# Side-chain requirements at a loop surface of a DUF523 protein

A tyrosine, set among loops that also carry prolines and a glycine, marks the site studied here on a DUF523 domain-containing protein from Campylobacterales. The binder is a helical miniprotein of 79 residues. All structures and binding outcomes below are computed, and none has been measured.

Target sequence: MKEKLLISACLMGDNVKYNGSNNKIDIEKLEKEYTLISFCPEVEGGLPIPRPPAEMVCDEPLKLINIEGKNVTKEFILGAKKAVMLAQQEGITKALLKAKSPSCGKGEIYDGTFLGVLREGDGVTVRLLEEIGVKVYNENNW

Starting binder: QSEGERYFDEFKSVFEEFMRRQVEINRRGEITEEDREENRSFFSRLLDLADKIFGTGDYSLNQLRYIRWALREALEALQ

Modelled complex:
């Protein structure tokens, strides 16, 4: 039985990005080594497709705002909690998550200005998964 | 509701319709010439509404950010 890997749904080709597109990568080698468990924290947290893009405007207290100015922090937290529950239920210890995403980015995320500026930081789902020991990679360093 | 607010509400409505069309195009996995003609029409309508909003002088920073983002999305759909 192959080890399970949690993977951002958009990287699997699911049309779950804010504009209904995807970020599909070549998963052939991953499928040989892992059973892939697809997940989109933003959709699972209740955000629609399409949706206005969101950025993390504050780390503490945690605050995420979409480009319309609406607070979407609760949806991001709910999606991240569902990712943690899924990882615990399935015995998942590794995740491949979309770089720079306010939910899935590790190390770098957009800075809340909506001007394409990156800063140091972790997405909401990354924070919660790492708290339970899940190792997170992105599509550029797996 | 001010005239600027009415134009902005219309801008959002048009852009939300544009976004629903992009979701459908992405679901089909291909874009037709009819879709491209529609996308050009959406961009033109959004530009016209943006002009009207700016002409009122009555808009917030959040609205400006939204308009800039929406026009960029609509423009990219023409590529």

Target residues are always identified as such; all others belong to the binder. Each mutant is compared with the parent sequence, the best design up to that point.

## Helix 1 and the target's proline

M19K+E24R+R68A changes M19, which rests against target Y18, N19 and P50; E24, which has no steady contact; and R68, which hydrogen-bonds to the backbone of target F114. Predicted affinity falls sharply, and no reliable pose emerges. A charge on the ring-lined patch under position 19 may be costly, as may the missing hydrogen bond.

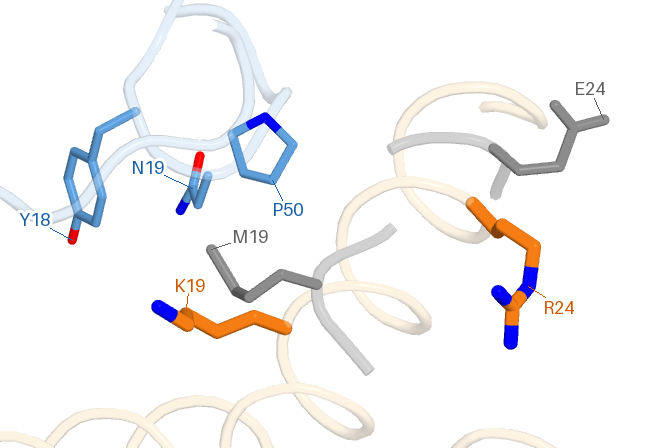
M19K+E24R beside target Y18, N19 and P50, with old side chains gray, new ones orange and target residues blue. These views use one predicted model apiece and draw its polar contacts as dashes; only those that persist from model to model count as bonds in the text.

In R20Q+V23A+L75E, R20 grazes target P50, V23 lies against it, and L75 has no stable contact. The combination is strongly affinity-enhancing in the model and becomes the parent sequence. Q20 and A23 both meet the proline, while R65 and Y66 gain contact with target I67. K12 loses its salt bridge to target E68, and N26 its hydrogen bond to target G20. Smaller side chains plausibly let helix 1 settle closer, though no change is isolated.

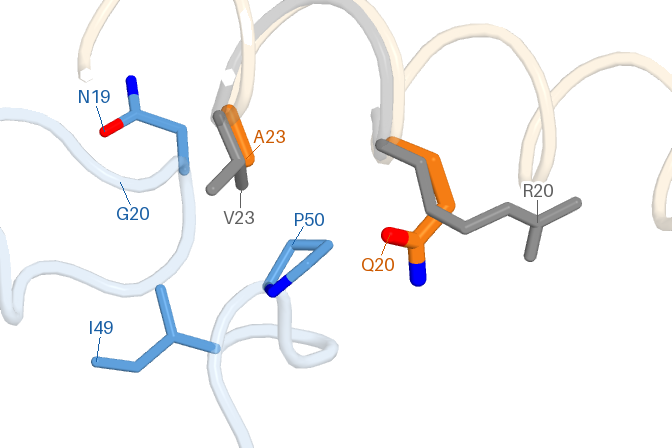
V23A+R20Q near target N19, G20, I49 and P50.

## The two helices around the target's tyrosine

Q20R+N26R+E73Q alters Q20, on target P50; N26, which hydrogen-bonds to the backbone of target N19 and touches target G20 and S21; and E73, which lies against target Y18 and hydrogen-bonds to it. The computed effect is highly unfavorable, leaving no dependable pose. Glutamine is a weaker acceptor than glutamate for a tyrosine hydroxyl, which may contribute.

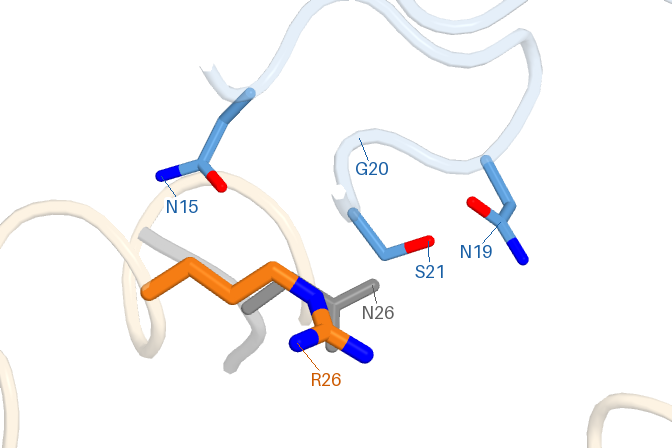
N26R beside target N15, N19, G20 and S21.

A23L+Y66F+E73D affects A23 on target P50, Y66 on target I67 and E68, and E73 on target Y18. Once these changes are made, the predicted interaction is severely undermined and its geometry uncertain. Leucine may crowd the proline, while aspartate keeps the charge but may fall short of the tyrosine.

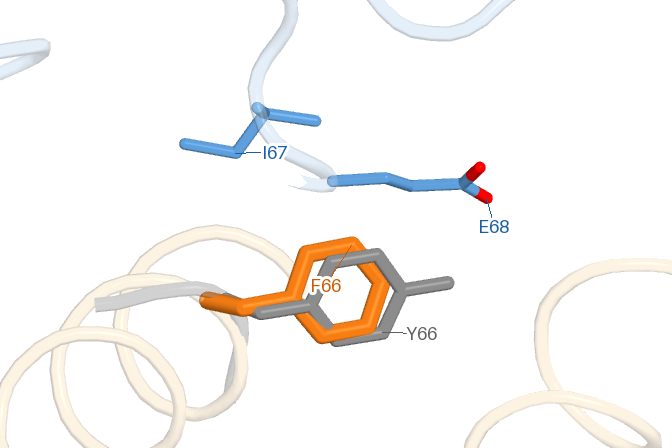
Y66F laid onto the parent's pose, beside target I67 and E68.

M19S+Q22S+E73L replaces M19 and E73, which both touch target Y18, and Q22, which brushes target N19. Expected affinity is badly compromised, with no convincing placement. Serine offers little of methionine's nonpolar surface, and leucine's side chain cannot hydrogen-bond, so both contacts with the tyrosine probably suffer.

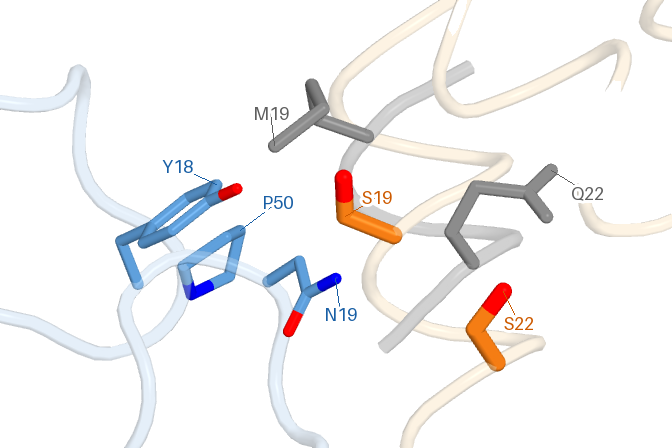
M19S+Q22S near target Y18, N19 and P50.

G4A+A23V+R68F changes G4, which has no steady contact; A23, on target P50; and R68, now only skimming target F114 and L115. The modelled complex seems far more loosely bound. V23 still meets the proline and N26 gains a backbone hydrogen bond with target N15, but Y66 leaves target I67 and F68 finds no lasting partner. Valine's bulk may shift the binder, since the starting design also has V23 and lacks that Y66 contact.

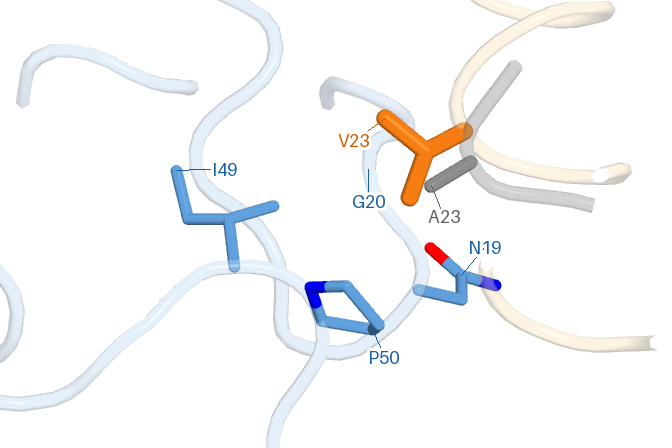
A23V near target N19, G20, I49 and P50.

In A23F+R27E+E73Q, the original residues sit on target P50, at the fringe of target N15 and against target Y18, respectively. The changes greatly reduce predicted affinity, and no pose is trustworthy. An aromatic ring may not fit where alanine sits, although the weakened acceptor at 73 is an equally available explanation.

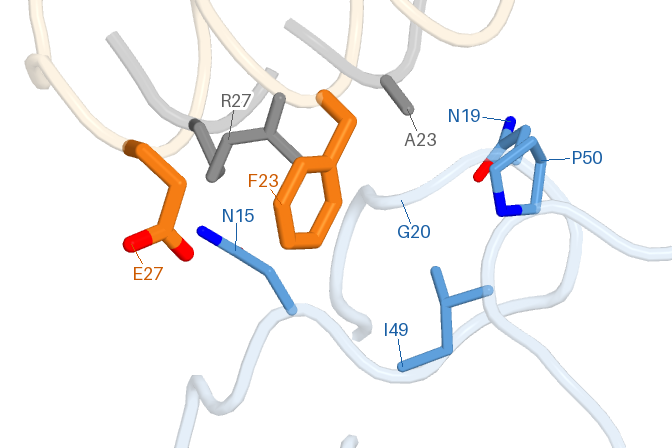
A23F+R27E near target N15, N19, G20 and P50.

W69F+R72Y+E73I changes W69, which spans target Y18, P53 and I67; R72, which has no stable partner; and E73, the hydrogen-bond partner of target Y18. The mutant is computed to be strongly affinity-reducing, without a settled pose. The smaller ring presumably covers less of this nonpolar patch, while isoleucine forfeits the hydrogen bond.

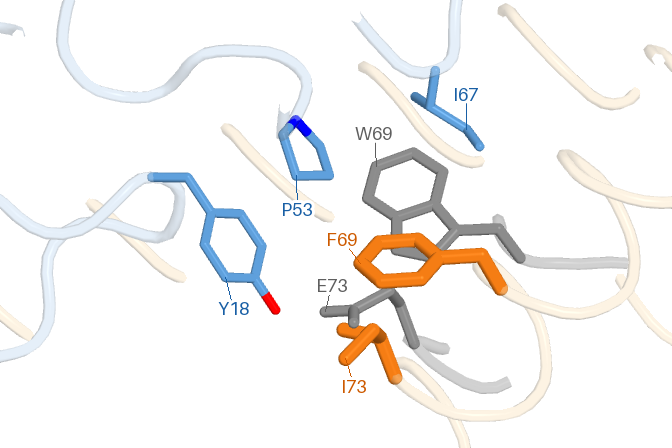
W69F+E73I beside target Y18, P53 and I67.

## The edges of the interface

Q20R+F54L+R68F involves Q20 on target P50, F54 in helix 2 with no steady target contact, and R68 at the margin of target F114 and L115. The predicted effect is unfavorable. R20 still lies on the proline, but F68 makes no lasting contact and R65 loses target I67. The contacts do not reveal which change is responsible.

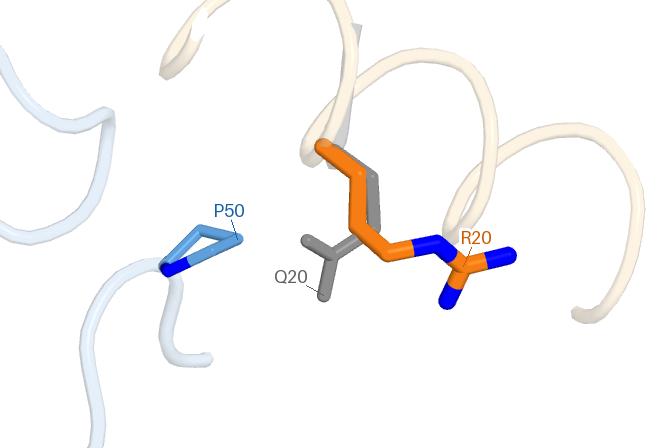
Q20R beside target P50.

F15V+N26Y+I31M changes N26, hydrogen-bonded to the backbone of target N19, together with F15 and the loop residue I31, neither in steady contact with the target. The modelled interaction is strengthened, and this mutant becomes the parent sequence. Y26 gives up the hydrogen bond and lies across target N19, G20 and S21. A flat ring may suit backbone exposed by glycine, but V15 and M31, still without target contacts, could act through the binder's fold.

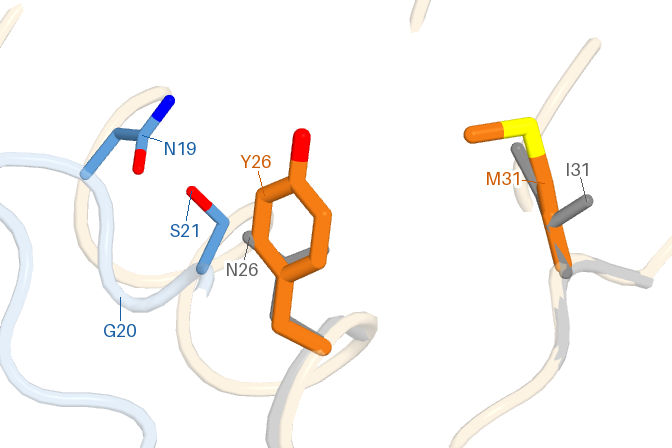
N26Y+I31M, with target N19, G20 and S21.

A23V+R27P+Y66K alters A23 on target P50, R27 just reaching target N15, and Y66 on target I67 and E68. Predicted affinity is heavily compromised, and the binder finds no reliable position. Besides valine's added bulk, proline may distort the end of helix 1, and lysine removes a ring from the target's isoleucine.

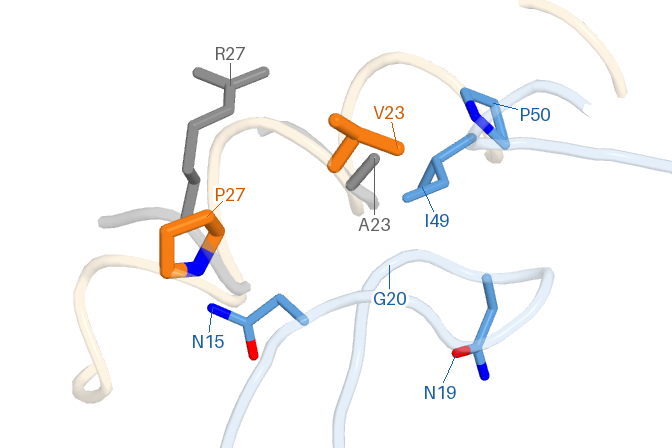
A23V+R27P near target N15, N19, G20 and P50.

E16K+M19D+R65L changes E16, close to the like charge of target E68; M19, on target Y18, N19 and P50; and R65, against target I67 and F114. The computed complex seems much more loosely bound, with no credible pose. Any relief of repulsion by lysine is apparently outweighed, perhaps by the cost of stripping water from aspartate at 19.

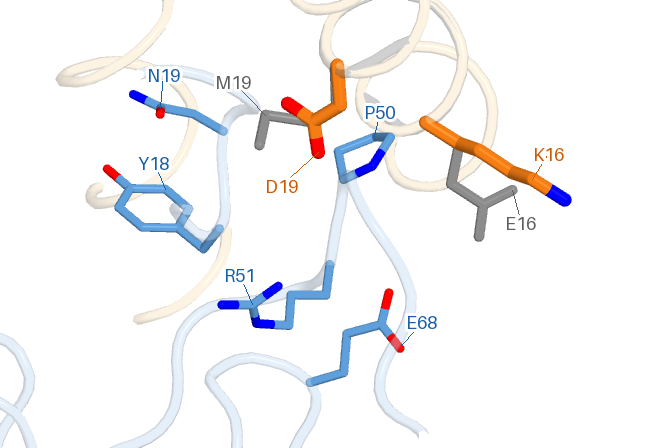
M19D+E16K laid onto the parent's pose, near target Y18, N19, P50 and E68.

Q20R+Y26N+R68K replaces Q20 on target P50, Y26 on target N19, G20 and S21, and R68, now against target L115. The changes are about neutral for predicted affinity, and the parent sequence is retained. N26 recovers its backbone hydrogen bond, while R20 and K68 only graze their partners. Neither Q20 nor Y26 therefore appears essential, and asparagine's hydrogen bond may compensate for the lost ring.

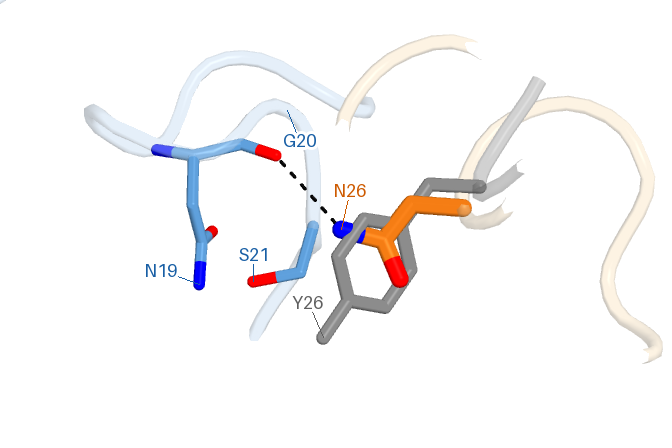
Y26N beside target N19, G20 and S21.

## The nonpolar patch beneath helices 1 and 3

A23I+Y66H+E73K changes the residues facing target P50, target I67 and E68, and target Y18, respectively. The mutant is markedly affinity-reducing in the model and has no well-defined pose. Isoleucine adds bulk at the proline, histidine offers a smaller, more polar ring, and lysine cannot accept a hydrogen bond; any of these could matter.

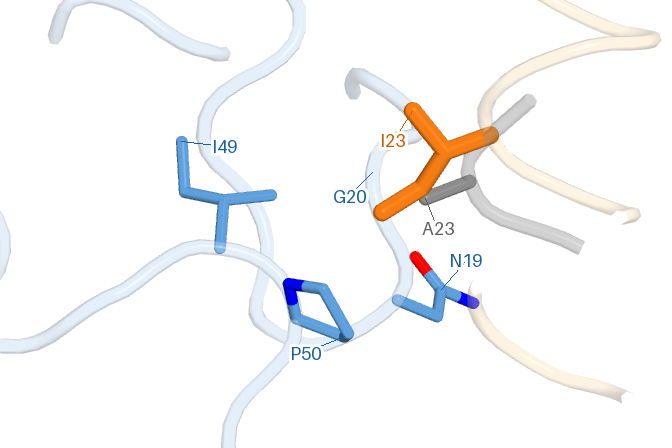
A23I near target N19, G20, I49 and P50.

In Q20L+W69V+R72V, Q20 touches target P50, W69 now covers target P53 and I67, and R72 has no steady contact. The computed effect is very unfavorable, and placement is unreliable. Valine probably leaves much of the tryptophan's space empty, and two valines may also destabilize helix 3.

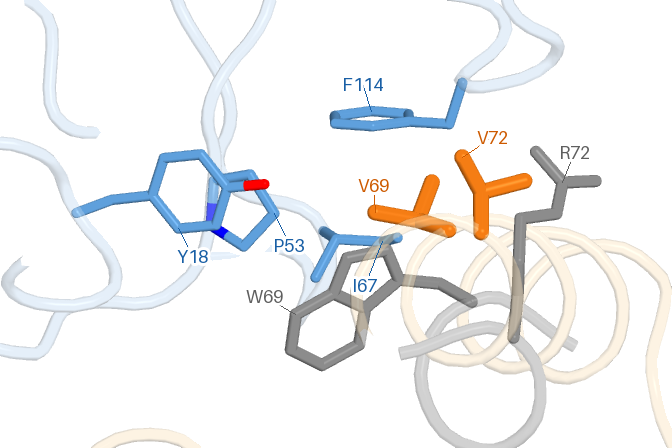
W69V+R72V near target Y18, P53, I67 and F114.

Q20R+A23R+W69F replaces Q20 and A23, both on target P50, and W69, on target P53 and I67. The predicted interaction is deeply undermined, with no dependable pose. Because other designs accommodate R20, suspicion falls on the long, charged R23 and the smaller ring at 69.

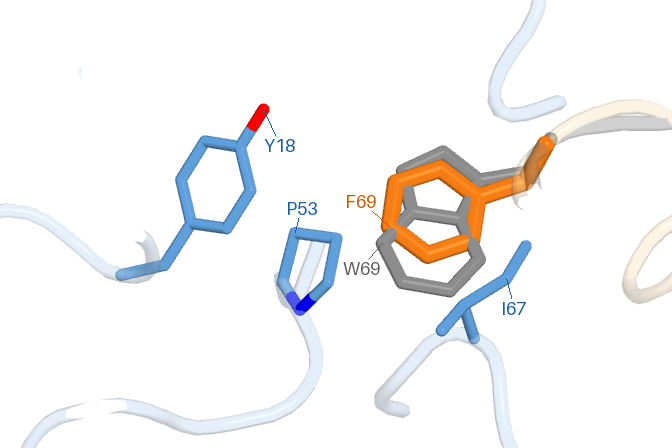
W69F laid onto the parent's pose, beside target Y18, P53 and I67.

M19D+R65L+Y66F changes M19, on target Y18, N19 and P50, and R65 and Y66, which share target I67 and also reach target F114 and E68, respectively. Expected affinity is severely compromised, and no pose is secure. Aspartate on a largely nonpolar patch is again a plausible cause, though it is never tested apart from R65L.

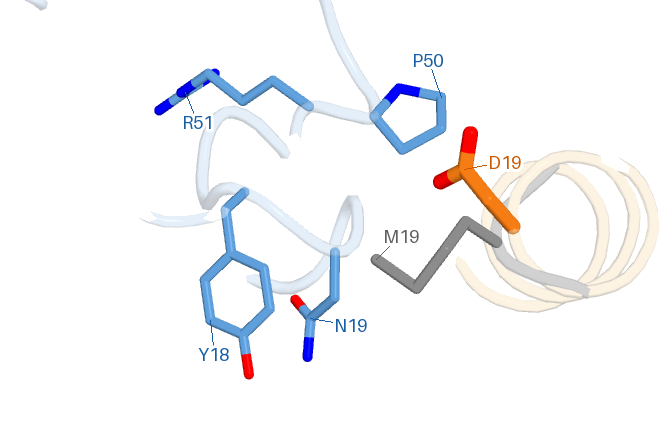
M19D laid onto the parent's pose, near target Y18, N19, P50 and R51.

## What the target asks of a binder

The best design carries R20Q+V23A+L75E and F15V+N26Y+I31M. It is predicted to bind far better than the starting design, with a confidently modelled interface.

Final binder: QSEGERYFDEFKSVVEEFMQRQAEIYRRGEMTEEDREENRSFFSRLLDLADKIFGTGDYSLNQLRYIRWALREAEEALQ

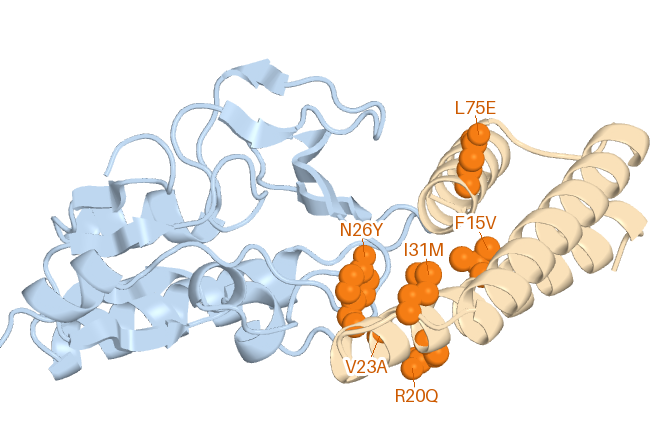
The final complex, with the target pale blue, the binder pale orange and side chains that differ from the start as orange spheres.

Since every mutant combines changes, preferences at single positions remain inferences. On helix 1, the predictions favor a flexible nonpolar methionine at 19 against target Y18, N19 and P50, and a small alanine at 23 against target P50. On helix 3, they favor tryptophan at 69 over target P53 and I67, glutamate at 73 to hydrogen-bond with target Y18, and R65 and Y66 around target I67. The edges appear more permissive, accepting glutamine or arginine at 20, tyrosine or asparagine at 26, and arginine or lysine at 68.

The predictions argue against charged or very small residues at 19, anything larger than alanine at 23, phenylalanine at 68, a smaller side chain at 69, and replacing Y66 or E73, even with a close chemical relative.